# Redesigning a minibinder for a ricin B lectin domain

The target is a ricin B lectin domain-containing protein from Zooshikella ganghwensis.

Target sequence: MKKYISSIAISLALVGAGLSANSYAADAVTIRSASLVATTSGSNLDLYHLYLRDTGTKELYLRRDAYADWTLKSVGGGWFNIVSIHRPSGCIYDSSGSDLAKYDSSCNSDSPRAEWKLQLVNNDFKIVNKLGRCLELHPDRMRLKAVACKPNKLQQFRVY

Starting binder: MIKLSYKKGLLPYAFQELEANNVPKERADELLELLKEKIGKITQEEFQELIDQTIEEDREAKQ

The predicted pose of the binder on its target:
Amino acid sequence: MKKYISSIAISLALVGAGLSANSYAADAVTIRSASLVATTSGSNLDLYHLYLRDTGTKELYLRRDAYADWTLKSVGGGWFNIVSIHRPSGCIYDSSGSDLAKYDSSCNSDSPRAEWKLQLVNNDFKIVNKLGRCLELHPDRMRLKAVACKPNKLQQFRVY
Amino acid sequence: MIKLSYKKGLLPYAFQELEANNVPKERADELLELLKEKIGKITQEEFQELIDQTIEEDREAKQ
């Protein structure tokens, strides 16, 4: 009775799998600020989330329109590179000197500056590299920073 | 208790935790397929318990 199940499960997995053999982190994700950003529109205050977008530049910008631009590509040990689906040879790295996160068009995938992990905080994530530095929203410029980790909401993102 | 579509971000997080705890790829893939079905239908606590249980079962199997 019990042995009857395993053969059927194997067959169904093969039929259902198709071309899914490669990676479980292959689907692109949206990276949204946890915080709301304020701007004025006429006499009213507008509040909205910002989304990390690939704008084709080395600098990393956030925009108001949601899109799943990013894959989290495993590099082992629970670390990943953050890779744009539009520029898949590159990755996000901690530039260090300017406190900006930047996109390196030729990813140095095993650099501690380019290896990130998700740290769960309620329903959001801090995104922390091997140097112990965090991605941070810079709302005035709609830019992404890589800075010392702090317990603030500007360093928290919804990833979905 | 937001049912928001945090499911995609939860899958990379689950893989991250499984890989960091040396769970074999085949076993991690099985859990991730299950989680794809369950996300949106279970709580975050239940999600974490499935990850933790899989890690513990793998450790016991390796003893």
């Amino acid at each position: 009775m019990k042995k009857y199940i395993s053969s059927i499960a194997i067959s169904l997995a093969l039929v259902g799998a198709g071309l899914s053999a490669n990676s479980y982190a292959a689907d692109a994700v949206t990276i949204r600020s946890a915080s709301l950003v304020a701007t004025t529109s006429g006499s009213n205050l507008d509040l909205y989330h910002l989304y990390l977008r690939d704008t084709g530049t080395k600098e990393l910008y956030l925009r108001r329109d949601a899109y799943a631009d990013w894959t989290l590509k495993s590099v082992g040990g629970g670390w990943f590179n953050i890779v744009s689906i539009h520029r898949p040879s590159g990755c996000i790295y901690d530039s260090s000197g300017s406190d900006l996160a930047k996109y390196d068009s030729s990813c140095n995938s095993d650099s501690p500056r380019a290896e990130w992990k998700l740290q769960l905080v309620n329903n959001d994530f801090k995104i922390v590299n091997k140097l112990g530095r965090c991605l941070e929203l810079h709302p005035d410029r709609m830019r992404l920073k890589a800075v010392a980790c702090k317990p603030n909401k500007l360093q928290q993102f919804r990833v979905y | 208790m937001i049912k928001l579509s945090y499911k995609k971000g939860l899958l990379p997080y689950a893989f991250q935790e499984l890989e960091a705890n040396n769970v074999p790829k085949e076993r991690a893939d099985e859990l991730l397929e299950l989680l794809k079905e369950k996300i949106g239908k279970i709580t975050q606590e239940e999600f974490q318990e499935l990850i933790d249980q899989t890690i513990e079962e793998d450790r016991e199997a390796k003893q």

Every structure and binding outcome here comes from computation rather than experiment.

## The first helix and its neighbours

Binder Glu19, on the first helix, hydrogen-bonds to target Ser74 and the Gly78 backbone while lying against Gly76 to Gly78. Gln48, on the third helix, grazes target Leu120. Assume Glu19→Leu/Gln48→Ile is introduced. Is binding predicted to drop?

Result: Yes, it is predicted to drop, and no reliable binding pose emerges. Leucine cannot make glutamate's side-chain hydrogen bonds, a plausible cost, though Ile48 may contribute. The starting binder remains the current lead.

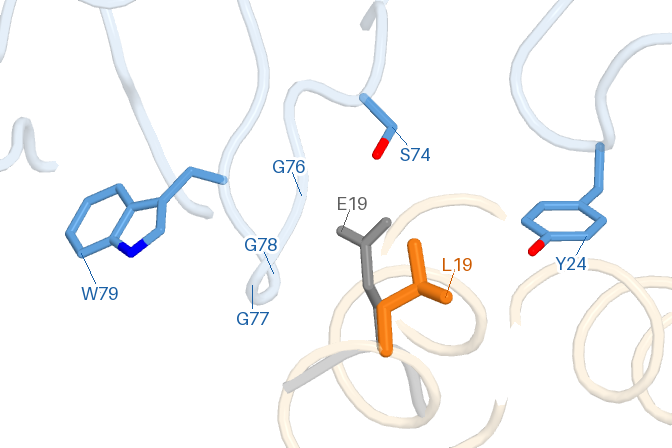
Glu19→Leu near target Ser74 and Gly76 to Gly78, with the old side chain gray, the new one orange and target residues blue. Throughout, dashed lines are the polar contacts of just the one model drawn; the text follows the consensus of the predictions, so the two can differ.

On the binder's second helix, Ala28 has no stable contact, and Leu32 rests against target Tyr24. What is the expected outcome of Ala28→Glu/Leu32→Tyr?

Result: Probably diminished binding, with the binder's placement uncertain. A bulkier ring may fit poorly against target Tyr24, but the added charge could also matter.

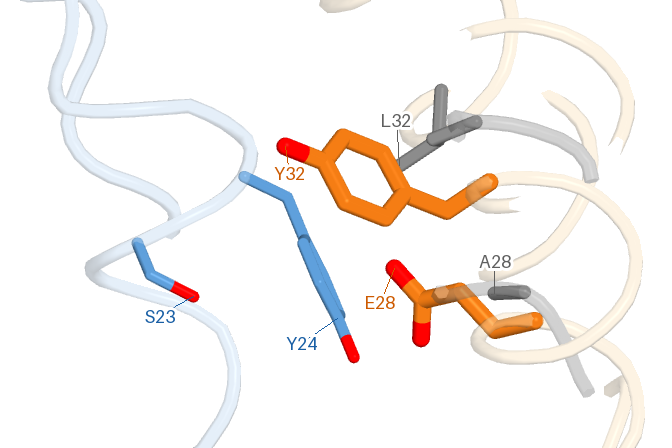
Ala28→Glu/Leu32→Tyr beside target Ser23 and Tyr24.

Binder Tyr13, on the first helix, sits against target Leu118, Leu120 and Phe125. Lys25, on the second, brushes target Ala21 and Ser23. Does Tyr13→Leu/Lys25→His weaken or strengthen the predicted grip?

Result: It weakens the predicted grip greatly. Leucine is hydrophobic too, but probably cannot cover this greasy patch as a broad aromatic ring does.

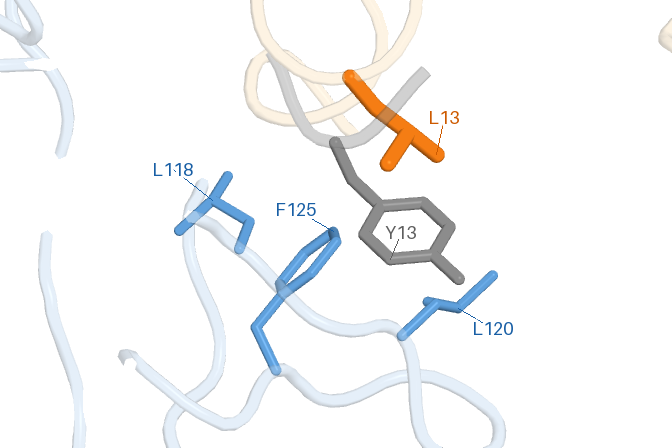
Tyr13→Leu with target Leu118, Leu120 and Phe125.

Suppose the pair is Tyr13→Leu/Gln48→Arg, replacing the same ring and the glutamine that skims target Leu120. Is binding predicted to drop?

Result: Yes, it is predicted to drop sharply. Two large losses now share Leu13, which points toward the missing ring, although neither design tests that change alone.

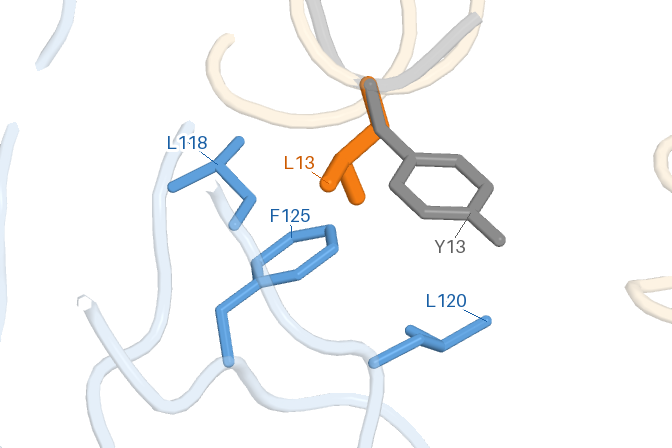
Tyr13→Leu facing target Leu118, Leu120 and Phe125.

## The target's terminal strand and glycine-rich turn

Binder Gly9, in the first helix, forms a backbone-to-backbone hydrogen bond with target Val159, while Leu32 meets target Tyr24. What should we expect from Gly9→Ser/Leu32→Met?

Result: Probably much weaker binding, with no dependable pose. Glycine has no side chain, so it lets two backbones approach closely. Even serine may obstruct that approach.

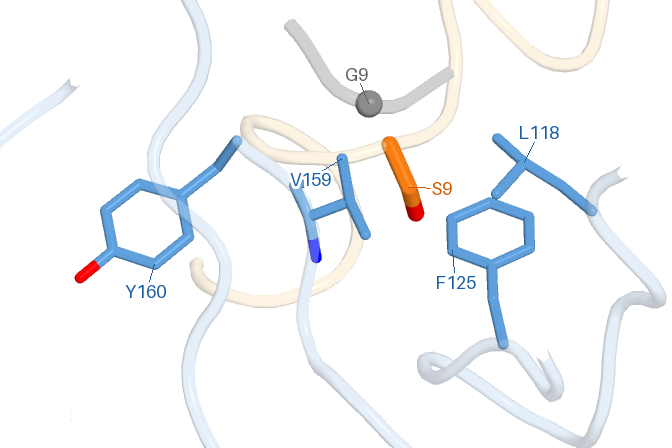
Gly9→Ser near target Phe125, Val159 and Tyr160.

Gly9→Phe/Asp29→Phe alters the glycine bonded to target Val159 and a second-helix aspartate that lightly touches target Tyr24. Does the modelled grip loosen or tighten?

Result: The modelled grip loosens greatly. Extra hydrophobic surface helps only where it fits, and position 9 seems to have no room for a ring.

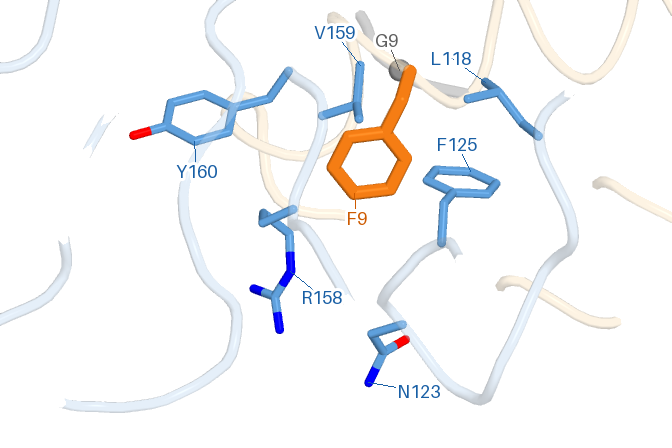
Gly9→Phe among target Leu118, Phe125 and Arg158 to Tyr160.

Binder Tyr6, in a loop, grazes target Arg158, Val159 and Tyr160, and Glu19 bonds to target Ser74 and Gly78. With Tyr6→Phe/Glu19→Gln, is binding predicted to fall?

Result: Yes, it is predicted to fall, conservative as both changes look. Glutamine swaps one of glutamate's accepting oxygens for a donor group and loses the charge, which may suit this turn less well. Tyrosine's lost hydroxyl could also count.

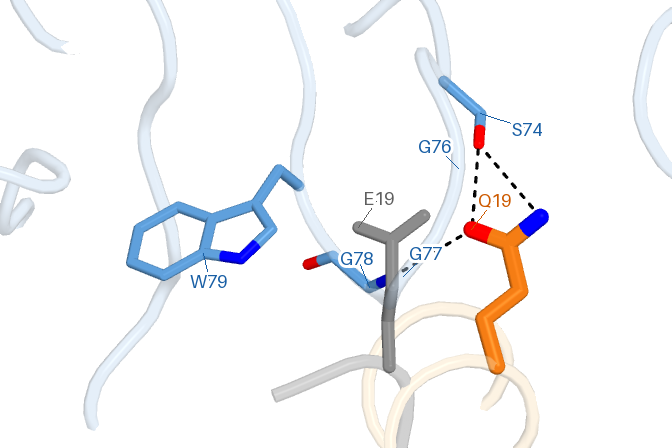
Glu19→Gln beside target Ser74 and Gly76 to Trp79.

On the first helix, binder Lys8 lies against target Tyr160, next to Gly9 and its bond to target Val159. What is the expected outcome of Lys8→Ser/Gly9→Gln?

Result: Probably a large loss of binding. Serine lacks the long carbon chain that lysine can lay against a ring, and glutamine may crowd the backbone contact.

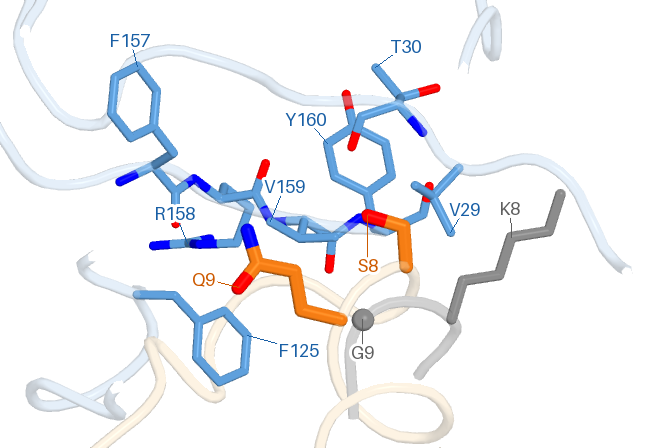
Lys8→Ser/Gly9→Gln with target Val29, Val159 and Tyr160.

Binder Tyr6 only skims the target's terminal strand, and first-helix Ala20 just reaches target Gly77 and Gly78. Does Tyr6→Trp/Ala20→Thr weaken or strengthen the predicted grip?

Result: Neither, the predicted grip is essentially unchanged. The binder shifts, Trp6 settles against target Asn123, Arg158 and Tyr160, and Thr20 hydrogen-bonds to target Lys117. These added contacts bring no clear gain, and neither change is kept.

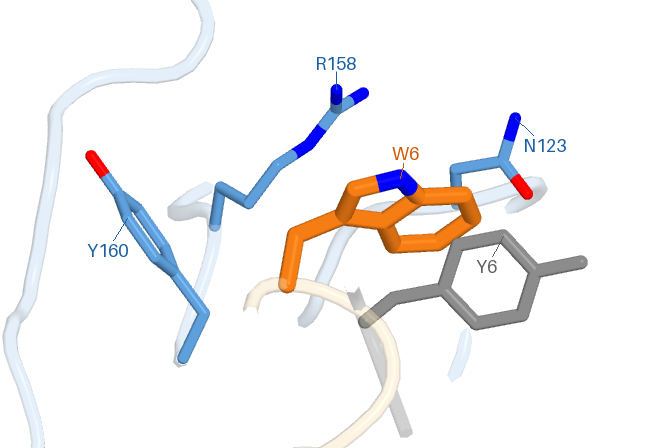
Tyr6→Trp with target Asn123, Arg158 and Tyr160.

## Around the target's Leu120 patch

Binder Leu10, on the first helix, makes marginal contact with target Phe125, while binder Asn22, in a loop, has no lasting contact. What should we expect from Leu10→Tyr/Asn22→Gly?

Result: Probably improved binding. The pose adjusts and Tyr10 rests on target Leu120 and Phe125, while Gly22 still makes no stable contact. The larger ring plausibly covers more of the hydrophobic patch, though glycine might also ease the binder's loop. This design becomes the current lead, with both changes carried forward.

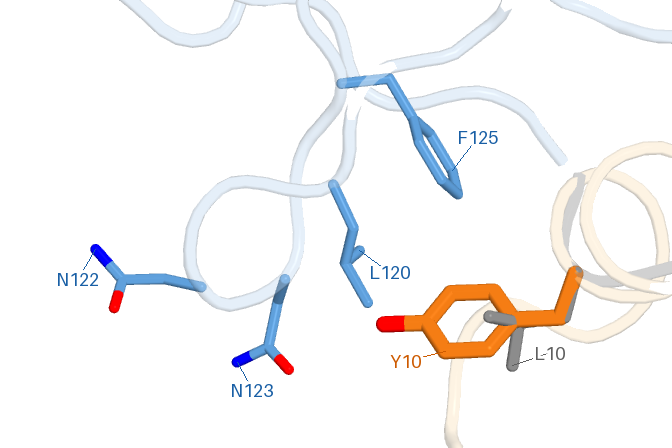
Leu10→Tyr near target Leu120, Asn123 and Phe125.

In the binder's first helix, Leu11 has no regular target partner and Phe15 leans on target Tyr24. Assume Leu11→Asp/Phe15→Leu is introduced. Is binding predicted to drop?

Result: Yes, it is predicted to drop far below the current lead. An aromatic contact is removed, and aspartate is a poor helix former, so either change could be responsible.

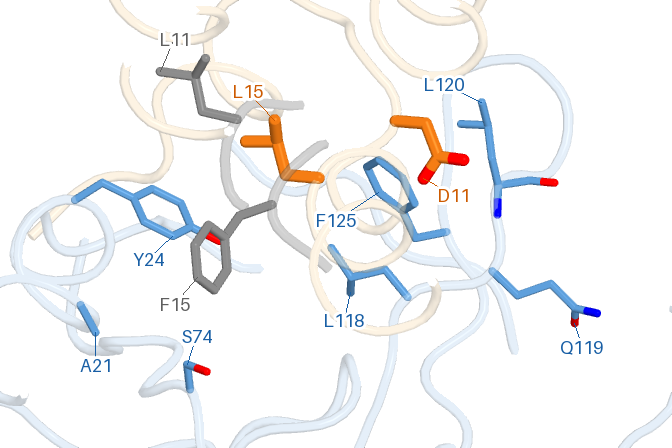
Leu11→Asp/Phe15→Leu with target Tyr24, Ser74 and Leu118.

Binder Tyr13 covers target Leu118, Leu120 and Phe125. Gln44, on the third helix, touches target Leu120 and hydrogen-bonds to the target's Asn122 backbone. What is the expected outcome of Tyr13→Asn/Gln44→Met?

Result: Probably greatly diminished binding. Small, polar asparagine seems an unlikely substitute for the ring, in keeping with the Leu13 designs. Methionine also gives up glutamine's hydrogen-bonding amide.

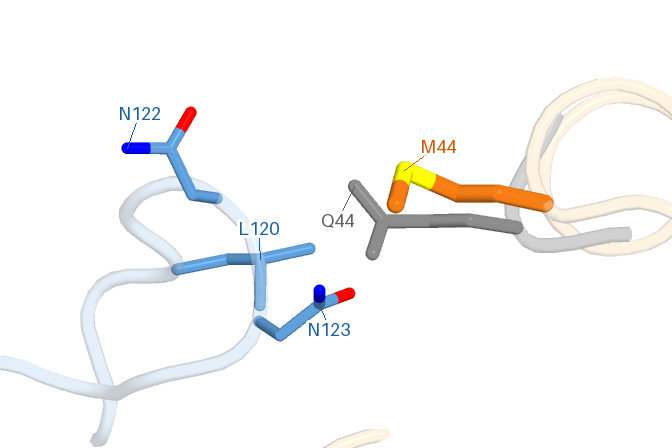
Gln44→Met beside target Leu120, Asn122 and Asn123.

## Along the first helix's binding face

Gly9→Val/Ala20→Asp changes the binder's link to target Val159 and its faint contact with target Gly77 and Gly78. Does the computed grip weaken or strengthen?

Result: The computed grip weakens greatly. Branched valine probably holds the backbones apart, although the effect of Asp20 cannot be separated out.

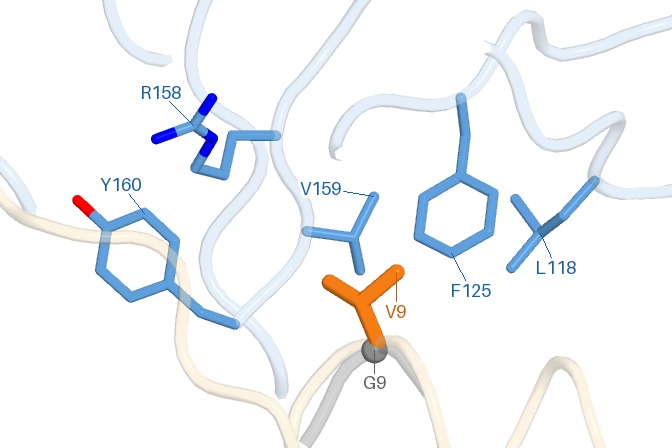
Gly9→Val near target Phe125 and Arg158 to Tyr160.

Suppose Gly9→Ala/Glu19→Gln is made, at the residues bonded to target Val159 and to target Ser74 and Gly78, respectively. Is binding predicted to fall?

Result: Yes, a steep fall is predicted. Gln19 appeared earlier in a milder loss, which suggests that even a methyl group is too much at position 9. The two designs differ elsewhere, so this remains an inference.

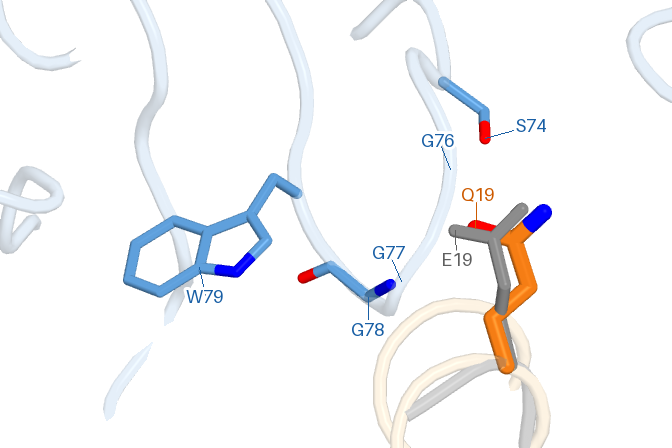
Glu19→Gln with target Ser74 and Gly76 to Gly78.

In the current lead, Tyr6 lies against target Arg158, and Gly9 keeps its bond to target Val159. What should we expect from Tyr6→Asp/Gly9→Trp?

Result: Probably much poorer binding, with no trustworthy pose. Aspartate could in principle pair with arginine, but the largest side chain now occupies a site that seems to tolerate none.

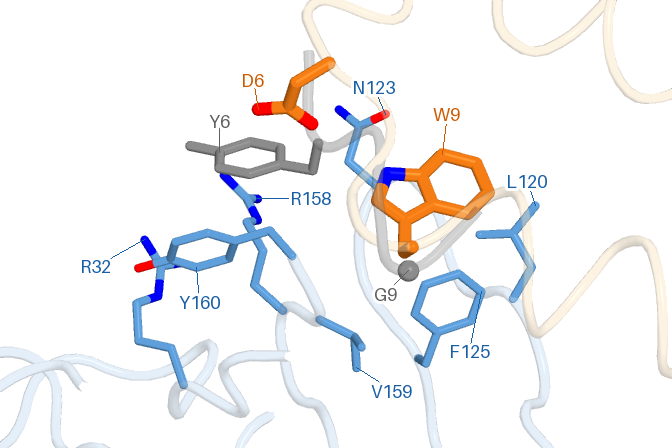
Tyr6→Asp/Gly9→Trp among target Phe125 and Arg158 to Tyr160.

Binder Lys8 contacts target Tyr160, and Phe15 contacts target Tyr24. Does Lys8→Tyr/Phe15→Trp loosen or tighten the predicted grip?

Result: It loosens the predicted grip severely. The bulkier rings may not fit, but without a reliable pose the cause stays open.

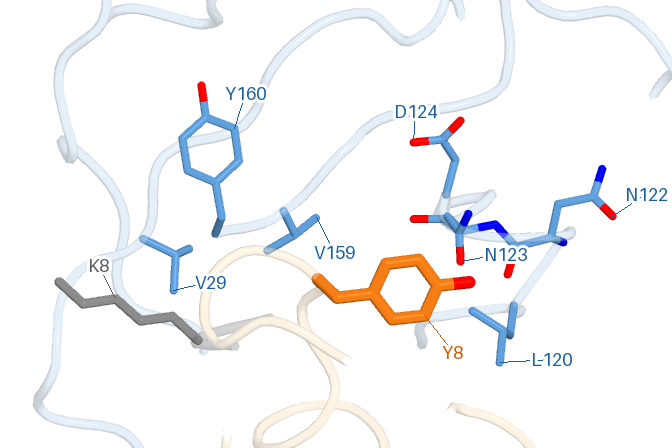
Lys8→Tyr near target Val29, Val159 and Tyr160.

Binder Gln16 nestles against target Gly78, Lys117 and Leu118, hydrogen-bonding to the Leu118 backbone. One turn along, Glu19 bonds to target Ser74 and Gly78. With Gln16→Leu/Glu19→Asp, is binding predicted to drop?

Result: Yes, it is predicted to drop a long way. Leucine's side chain cannot hydrogen-bond, and aspartate keeps the charge but may be too short to reach glutamate's partners.

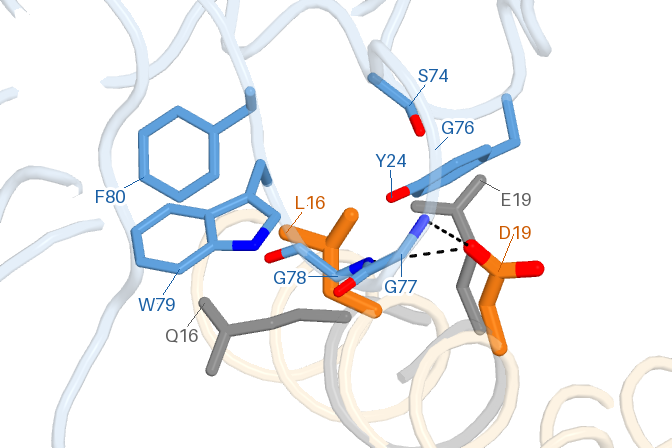
Gln16→Leu/Glu19→Asp with target Ser74, Gly78 and Phe80.

## Near target Leu72 and Lys117

Binder Pro12, within the first helix, touches target Leu72, and Lys25 now brushes target Ala21 and Asn22. What is the expected outcome of Pro12→Leu/Lys25→Thr?

Result: Probably greatly improved binding, and this design becomes the current lead. In a shifted pose, Leu12 reaches target Ala25, Leu72 and Phe80, while Thr25 makes no consistent contact. Binder Lys8 gains a hydrogen bond to the target's Ala28 backbone and contact with its Val29. Phe15 meets target Phe80, though Tyr10 leaves target Phe125.

Leucine likely fills a hydrophobic space that proline only edges, and it restores a backbone NH that may steady the helix. A contribution from Thr25 cannot be excluded.

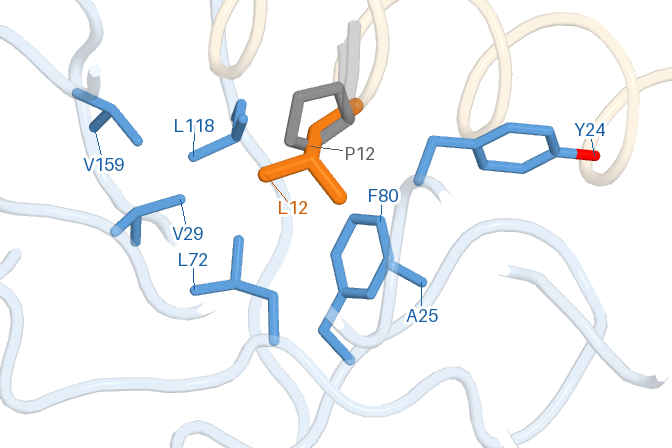
Pro12→Leu with target Ala25, Leu72 and Phe80.

Binder Ala20 grazes target Gly77 and Gly78, and second-helix Glu26 has no stable target contact. Does Ala20→Asn/Glu26→Gln weaken or strengthen the modelled grip?

Result: It weakens the modelled grip greatly, so the current lead stays. Asn20 hydrogen-bonds to target Lys117, but Leu12 loses touch with target Ala25. These small differences do not readily explain so large a loss.

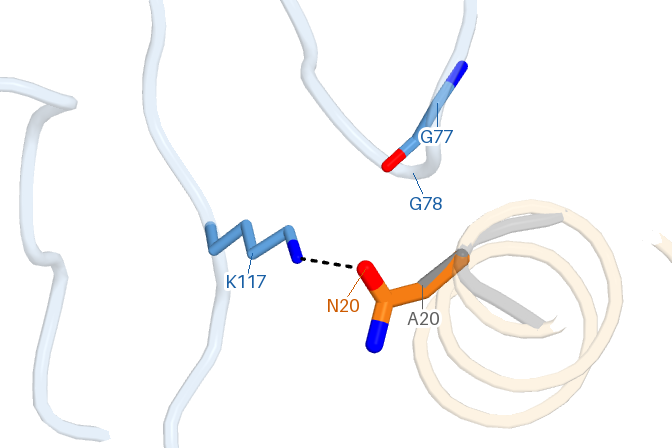
Ala20→Asn beside target Gly77, Gly78 and Lys117.

## The whole interface

The best design carries Leu10→Tyr/Pro12→Leu/Asn22→Gly/Lys25→Thr. It is predicted to bind far better than the starting binder, and its interface is modelled with confidence.

Final binder: MIKLSYKKGYLLYAFQELEANGVPTERADELLELLKEKIGKITQEEFQELIDQTIEEDREAKQ

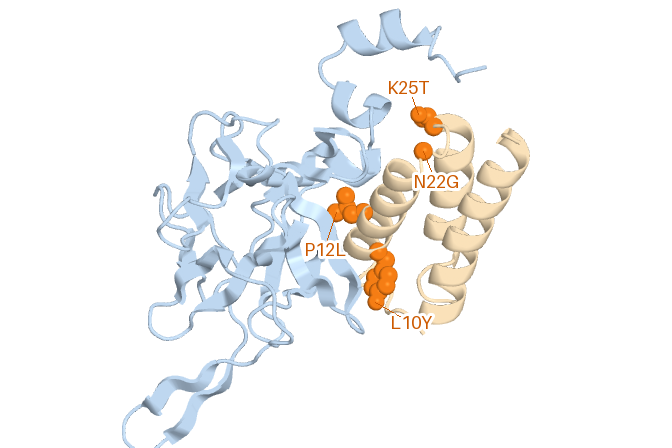
The final complex, with the target pale blue, the binder pale orange and side chains that differ from the start as orange spheres.

The predictions favor a binder whose first helix carries most of the interface, though paired changes make each position's role an inference. They favor leucine at 12 against target Ala25, Leu72 and Phe80, and tyrosine at 13 over target Leu118, Leu120 and Phe125. Two more rings flank these: in the final model, Tyr10 touches target Leu120 and hydrogen-bonds to Asn123, while Phe15 lies against target Ser74 and Phe80.

They also favor keeping the hydrogen bonds to the target's backbone: Lys8 to Ala28, Gly9 to Val159, Gln16 to Leu118, Glu19 to Gly78 and Gln44 to Asn122. At the edges, binder Tyr6 engages target Arg158, and binder Leu32 and Lys36 rest on target Tyr24.

The predictions argue against any side chain at position 9, losing the ring at 13, and replacing the long polar side chains at 16 and 19. Extra contacts alone are no guide, since neither design that bonds position 20 to target Lys117 improves predicted binding.